Q: The target is a DUF2849 domain-containing protein from Paracoccaceae.

Target sequence: MSDPVYKIVTANALTSGDVVYLTGSDDWSPEIVEAEFIDDAEHAESRLVAAQRQTHLVVGPYLADVTITANGPVPVTRREALRASGPSIAFGAESASRPTAIAAE

Starting binder: PSLKETIDSIIVSVLLDLNKMFDFAEELQAKGKDPKLVEELFVNVLRLSFEFQKLLKILEKLQ

Folding the sequences together gives this model.
Amino acid sequence: MSDPVYKIVTANALTSGDVVYLTGSDDWSPEIVEAEFIDDAEHAESRLVAAQRQTHLVVGPYLADVTITANGPVPVTRREALRASGPSIAFGAESASRPTAIAAE
Amino acid sequence: PSLKETIDSIIVSVLLDLNKMFDFAEELQAKGKDPKLVEELFVNVLRLSFEFQKLLKILEKLQ
Repeated sequence: MSDPVYKIVTANALTSGDVVYLTGSDDWSPEIVEAEFIDDAEHAESRLVAAQRQTHLVVGPYLADVTITANGPVPVTRREALRASGPSIAFGAESASRPTAIAAE
Repeated sequence: PSLKETIDSIIVSVLLDLNKMFDFAEELQAKGKDPKLVEELFVNVLRLSFEFQKLLKILEKLQ
């Protein structure tokens, strides 16, 4: 592996179920590019523990792996690639809109 | 218990179970199971997650 691997904290928003990422500003964003990319295992665990206390905002936070490329973060696993891309890439006609666009209510 | 507290409990439970389904798909992948079926599983767990998100938006409007 020639590219360094970073940790991110990801979860689902409690009210919307949207996939979200913990940012360096302690907010949750649906955009993986806004995630805090953590290169220290102890810091990553600390950020995860902090996220686990936010039970009023998110459900099931965990650490995931990404690499950083010229085109932005690339998840290491298929699971996280699908979560980051959402339904627009997976299912044909019924996946025409992203959940975040609907949440603009 | 309030209706909101009951609904929130259900939401938490479903979201956690969807994560467990992703965990299971990753376990099957690590065991070298049929990659086409494993990919279908990943995709369909994501689809279930998306349909649940649609349901949550409906519930929010009813509250």

A: All structures and outcomes here are computed predictions, with no experiment to confirm them.

Q: If the binder carried I11N, would it be expected to lose grip on the target?

A: No, its predicted grip stays about the same. On the binder's first helix, I11 rests against target L14, whereas asparagine hydrogen-bonds to that residue's backbone. Binder V43 and L46 also lose touch with target F91. The starting design remains the baseline, the best so far.

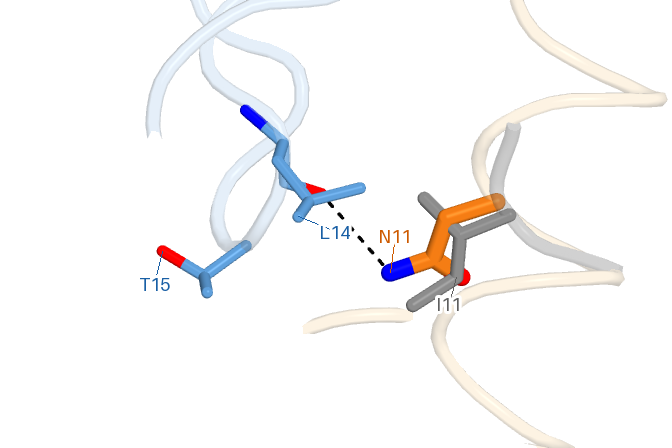
I11N beside target L14 and T15, with the old side chain gray, the new one orange and target residues blue. Only one of the repeated predictions is pictured each time, with dashes for its possible hydrogen bonds; the text follows the consensus of the predictions, so the two can differ.

Q: Judge the R47K candidate: does predicted binding drop?

A: No, it holds roughly steady. R47, on the binder's second helix, lies against target F91, while lysine finds no lasting partner. Binder V43 and L46 leave F91 too, and L46 picks up target G86. Those F91 contacts seem dispensable here, and the baseline stands.

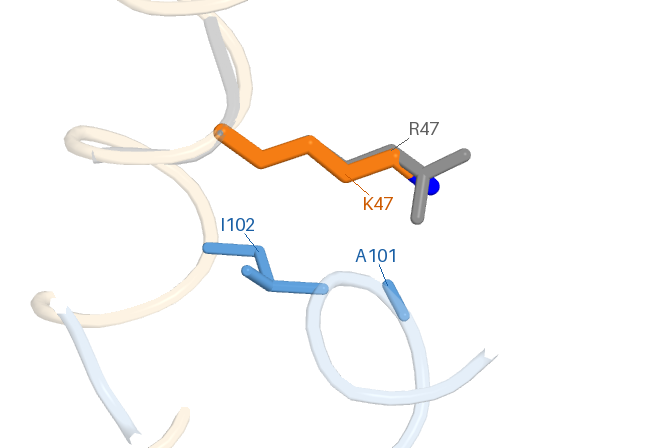
R47K with target A101 and I102, the old binder overlaid on the new pose.

Q: Which direction does the predicted affinity move with F42Y+L56R?

A: Sharply downward. In the baseline, binder F42 sits against target R78, R79 and L82, and binder L56 meets target S16. The candidate cannot be placed reliably on the target, so there are no new contacts to interpret, and neither change can be blamed alone.

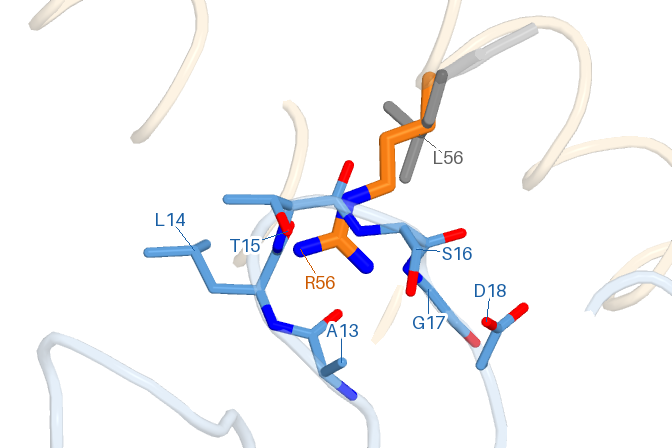
L56R near target residues A13 through D18, with the candidate overlaid on the earlier design's pose.

Q: Would N19E loosen the binder's modelled grip?

A: Yes, greatly. Binder N19 only grazes target N12, G60, Y62, R79 and R83. Glutamate forms salt bridges with both arginines, while binder V43 and L46 lose target F91. Stripping water from a charge in this spot may cost more than the bridges repay.

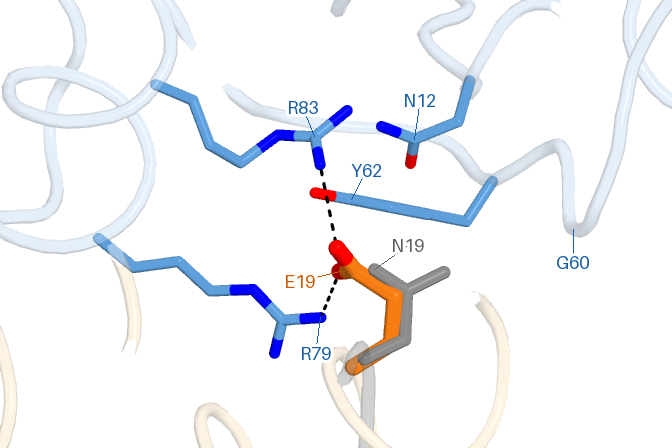
N19E among target N12, G60, Y62, R79 and R83.

Q: Take F22Q: does computed binding fall?

A: Yes, it falls. The ring of binder F22 lies against target R79 and R83. Glutamine keeps contact with R79 and adds a hydrogen bond to it, but gives up R83, and binder L46 loses target F91. A broad aromatic face probably suits these two arginines better than a small amide.

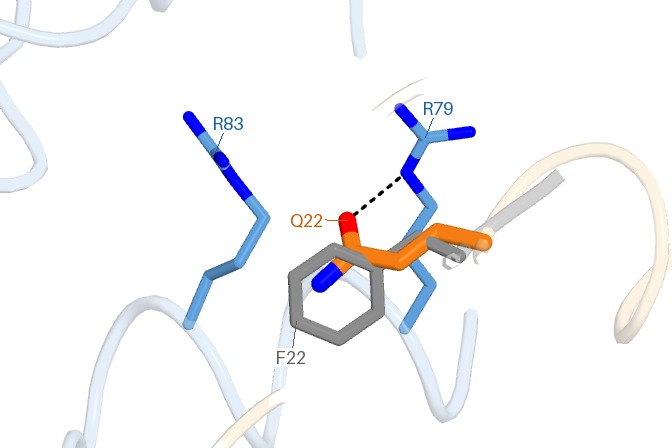
F22Q next to target R79 and R83.

Q: Which way does L56V send the predicted affinity?

A: Upward, by a large margin. On the binder's second helix, leucine touches target S16, and the shorter valine touches both S16 and G17. Binder Q53, K57 and E60 gain contacts with target D18, S16 and T15, respectively, although binder L15 loses target G17 and binder F22 loses target R83. Less bulk may let this end of the helix settle against the target's loop. L56V joins the baseline.

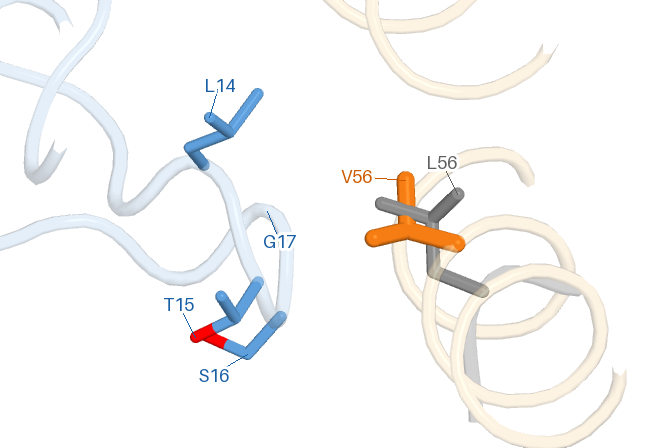
L56V alongside target L14, T15, S16 and G17.

Q: With V12W added, would the binder be expected to lose grip?

A: Yes, its predicted grip loosens. Binder V12 contacts target V59, and tryptophan keeps that contact while also reaching target T55. The wider reach brings no benefit, and the contacts do not reveal why.

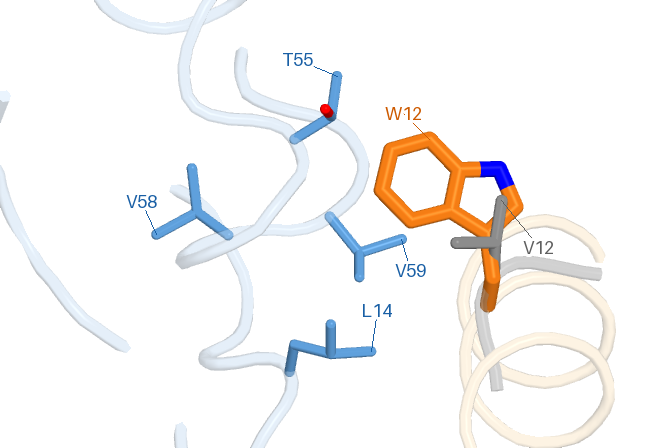
V12W with target L14, T55, V58 and V59.

Q: Judge I11T: does modelled binding drop?

A: No, it climbs. Threonine rests against target L14 just as isoleucine does, and binder D8 now joins it there, while binder V56 loses target G17. A smaller side chain that keeps isoleucine's branch near the backbone may fit best, since asparagine lacks that branch and brings no gain. The baseline now carries I11T+L56V.

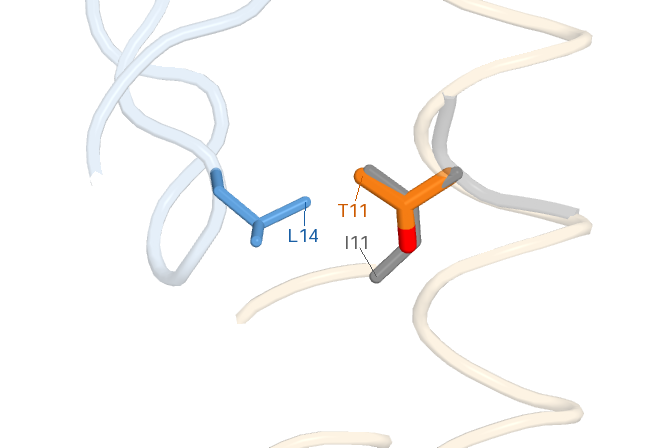
I11T beside target L14.

Q: Where does the computed affinity go with E26N?

A: Steeply downward. Binder E26 both leans on target R79 and forms a salt bridge with it. The shorter, neutral asparagine still touches R79 but cannot pair with its charge, and binder L46 loses target R83. The missing bridge is the likely cause.

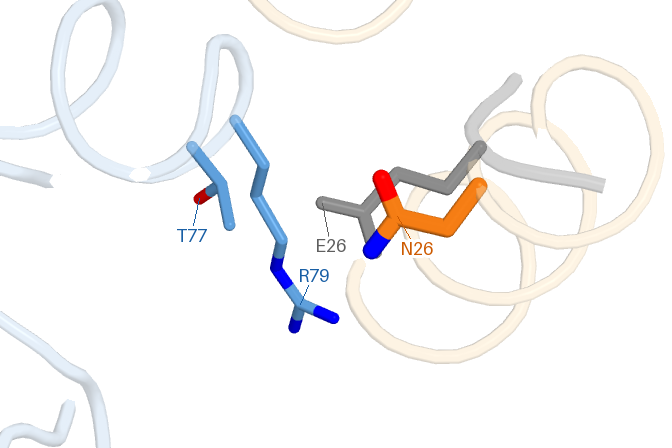
E26N near target T77 and R79.

Q: Would a D8W candidate have a looser predicted grip?

A: Yes, it would. Aspartate and tryptophan at this first-helix position both touch target L14, so the contacts leave the decline unexplained. The large ring finds no additional partner.

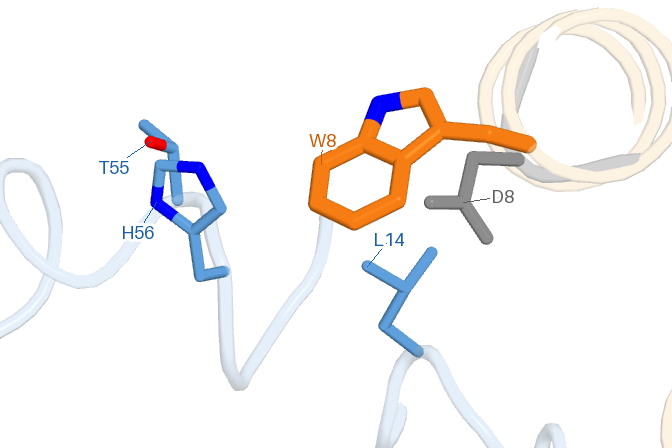
D8W with target L14, T55 and H56.

Q: Consider F42Y by itself: does predicted binding decline?

A: Yes, it declines. Tyrosine meets the same target residues as phenylalanine: R78, R79 and L82. The only chemical difference is a hydroxyl, which may be too polar or too bulky for this site. That could contribute to the result of F42Y+L56R, though that pair is judged against an earlier baseline.

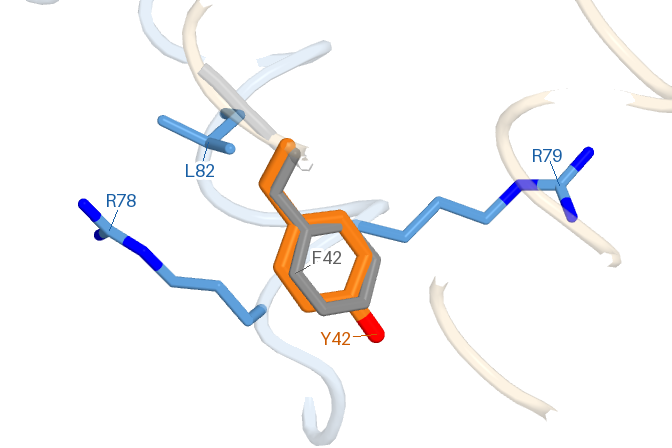
F42Y against target R78, R79 and L82.

Q: In which direction does F42D+R47V move the modelled affinity?

A: Far downward. Aspartate trades the ring's contacts with target R78, R79 and L82 for a salt bridge to R79, while valine takes over arginine's contact with target F91. Binder D23 loses its own bridge to R79, and binder L46 and Q53 lose target R83 and D18. New contacts from binder V56 and K57 to target G17 and S16 do not compensate. This pair alone cannot show which change is responsible.

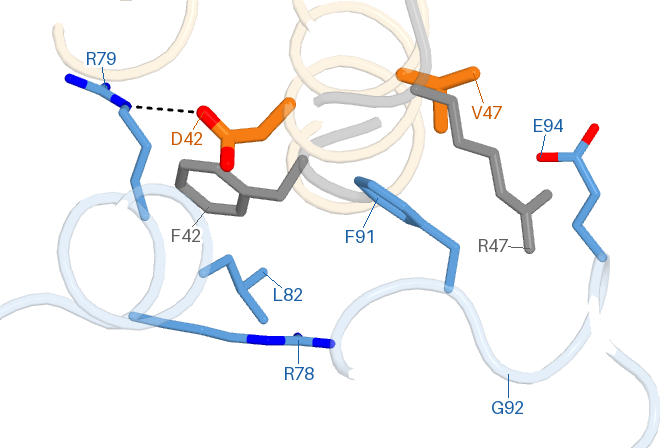
F42D+R47V with target R78, R79, L82 and F91.

Q: If only F42D were made, would the binder be expected to lose grip?

A: Yes, its predicted grip loosens greatly. Aspartate hardly reaches target R79 and leaves R78 and L82 altogether. Elsewhere, binder V43 and L46 gain target F91, and binder K54 hydrogen-bonds to the backbone of target S95. F42D is thus enough for a large loss, which suggests that this site needs a nonpolar ring even with two arginines beside it.

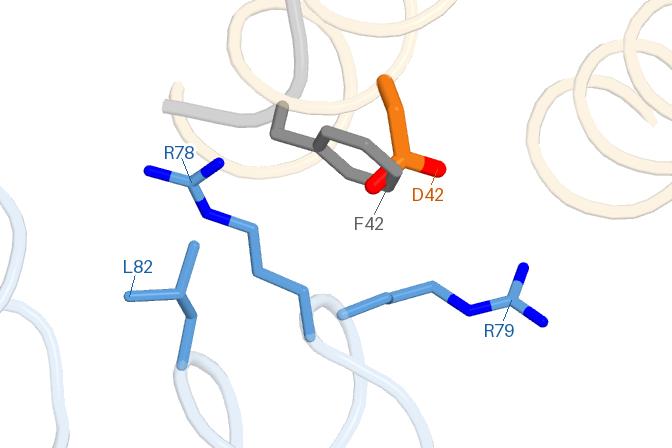
F42D near target R78, R79 and L82.

Q: Judge E26W+F42D: does computed binding drop?

A: Yes, it drops heavily. Tryptophan gives up glutamate's salt bridge to target R79 and finds no stable contact, while aspartate again only brushes R79. Binder D23 loses its bridge as well, so the hold around that arginine largely unravels, despite new contacts with target I89 and F91. Since F42D is so damaging alone, the share due to E26W is unclear.

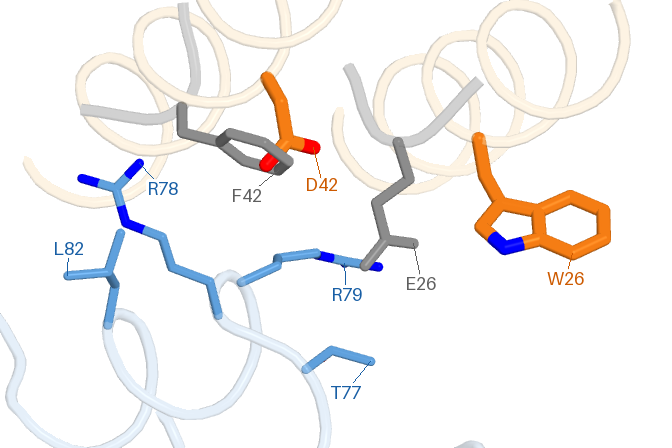
E26W+F42D with target T77, R78, R79 and L82.

Q: Which way does the predicted affinity shift with L16F?

A: Downward, and by a lot. Both leucine and phenylalanine lie against target V59. Binder N19 gains a hydrogen bond to target R79, and binder F50 loses target F91. These small differences do not account for so large a fall, though the rigid ring may fit poorly in leucine's space.

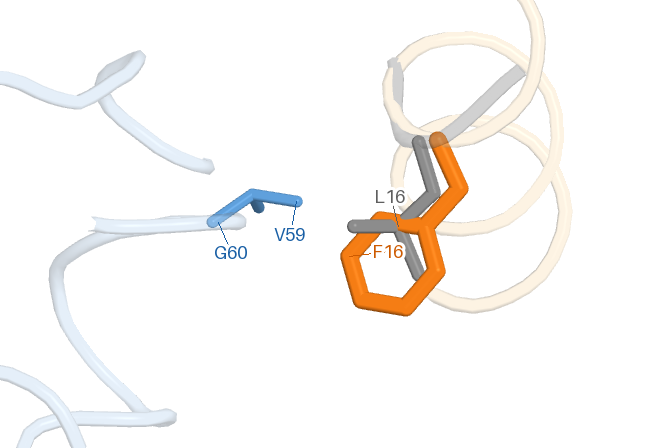
L16F beside target V59 and G60.

Q: Would F50Y weaken the modelled grip?

A: No, it stays about the same. Binder F50 touches target G86, P87 and F91, and tyrosine keeps the first two. Binder L15 regains target G17, while binder L46 loses target R83. A hydroxyl appears easier to accommodate here than at binder position 42, but the baseline keeps phenylalanine.

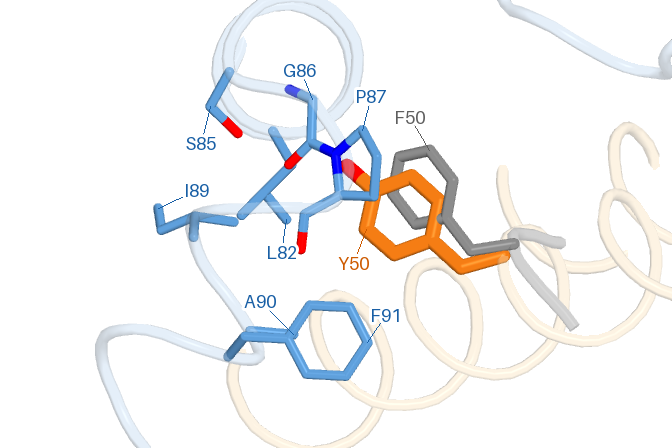
F50Y with target L82, G86, P87 and F91.

Q: How about R47F: does predicted binding fall?

A: No, it holds about level. Arginine contacts target F91, and phenylalanine extends that to P87 and A90, while binder L46 and F50 lose target R83 and F91, respectively. With lysine also making little difference, binder position 47 looks tolerant. The baseline is unchanged.

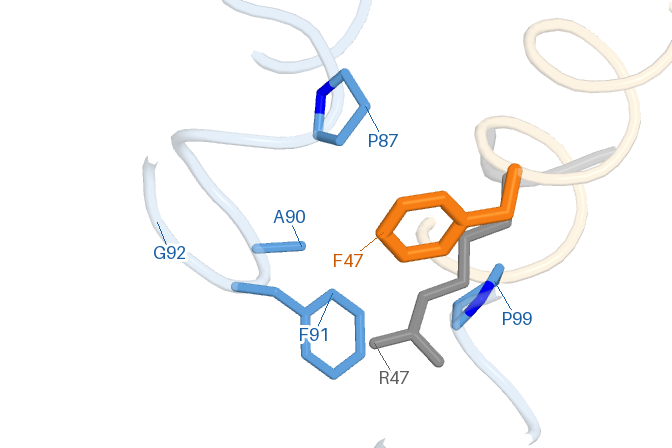
R47F near target P87, A90 and F91.

Q: Where does T11W take the computed affinity?

A: A long way downward. Binder T11 rests on target L14, but tryptophan makes no consistent contact. Binder Q53 and K57 lose target D18 and S16, and binder L46 swaps target R83 for F91. Set beside isoleucine, asparagine and threonine, tryptophan is probably too large for this position.

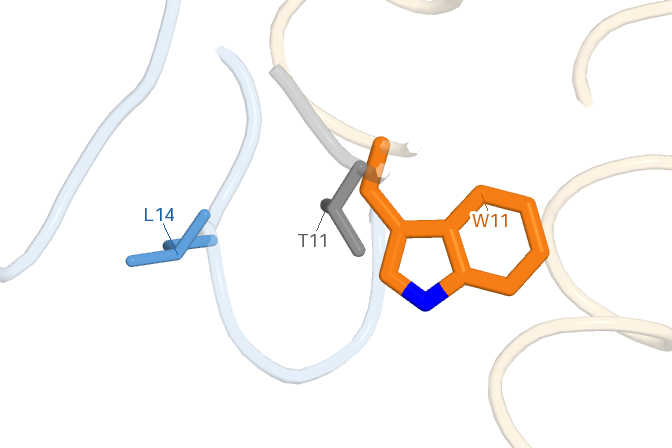
T11W beside target L14.

Q: If the L15F+L46A candidate were made, would it be expected to lose grip?

A: No, its predicted grip tightens. At binder position 15, phenylalanine keeps leucine's contacts with target N12 and V59 and adds G17. At position 46, alanine keeps target L82 but gives up R83 and A90. Binder V56 regains target G17, and binder K57 hydrogen-bonds to the backbone of target S16. Meanwhile, binder F42 loses target L82, and binder Q53 loses both target D18 and its hydrogen bond to the G17 backbone. Added bulk on one helix may complement reduced bulk on the other, but neither change can be credited separately. Both enter the baseline.

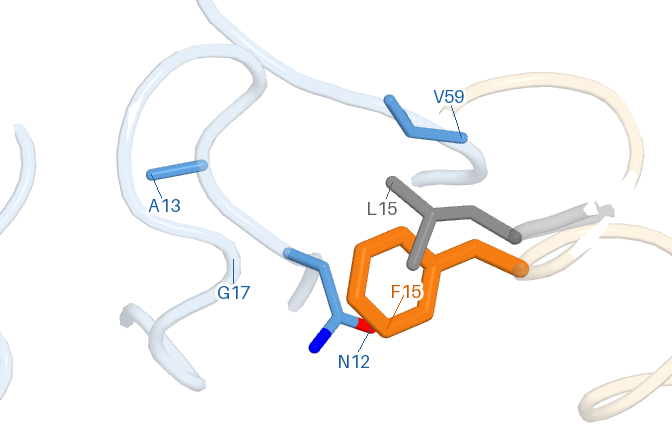
L15F among target N12, A13, G17 and V59.

Q: Which design ranks best overall?

A: The one carrying I11T+L15F+L46A+L56V. Its predicted binding is far better than that of the start, and its interface is modelled with confidence.

Final sequence: PSLKETIDSITVSVFLDLNKMFDFAEELQAKGKDPKLVEELFVNVARLSFEFQKLVKILEKLQ

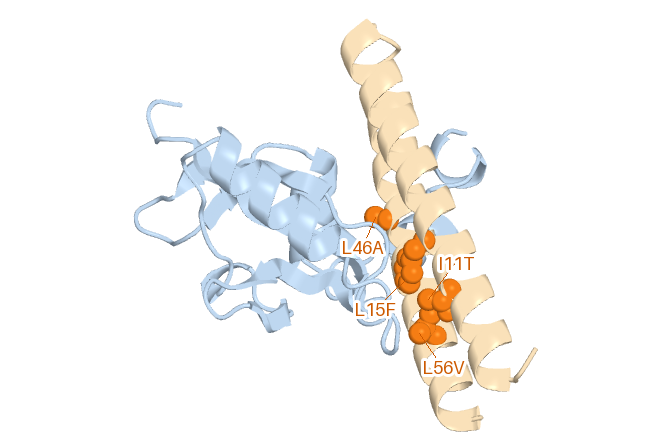
The whole final complex, with the target pale blue, the binder pale orange and the side chains that differ from the start as orange spheres.

Q: What does this target want from a binder?

A: Around target R78, R79 and R83, the predictions favor aromatic rings supported by well-placed acids. Binder F22 and F42 supply the rings, D23 and E26 pair with target R79, and binder E39 pairs with target R78. Of these acids, only E26 is varied, and its charge appears important.

Along target L14 and V59, they favor modest side chains on the first helix: threonine at 11, valine at 12 and leucine at 16. Phenylalanine at 15 is favored together with alanine at 46. Facing target T15 through D18, a compact valine is preferred at binder position 56, with polar Q53, K57 and E60 making the surrounding contacts. Binder position 47 allows some variety, and 50 accepts phenylalanine or tyrosine.

The predictions argue against tryptophan at binder positions 8, 11 and 12, phenylalanine at 16, glutamate at 19, an amide at 22 or 26, and tyrosine or aspartate at 42. On this surface, they tend to favor a side chain that fits its site over one that simply adds a contact or a salt bridge.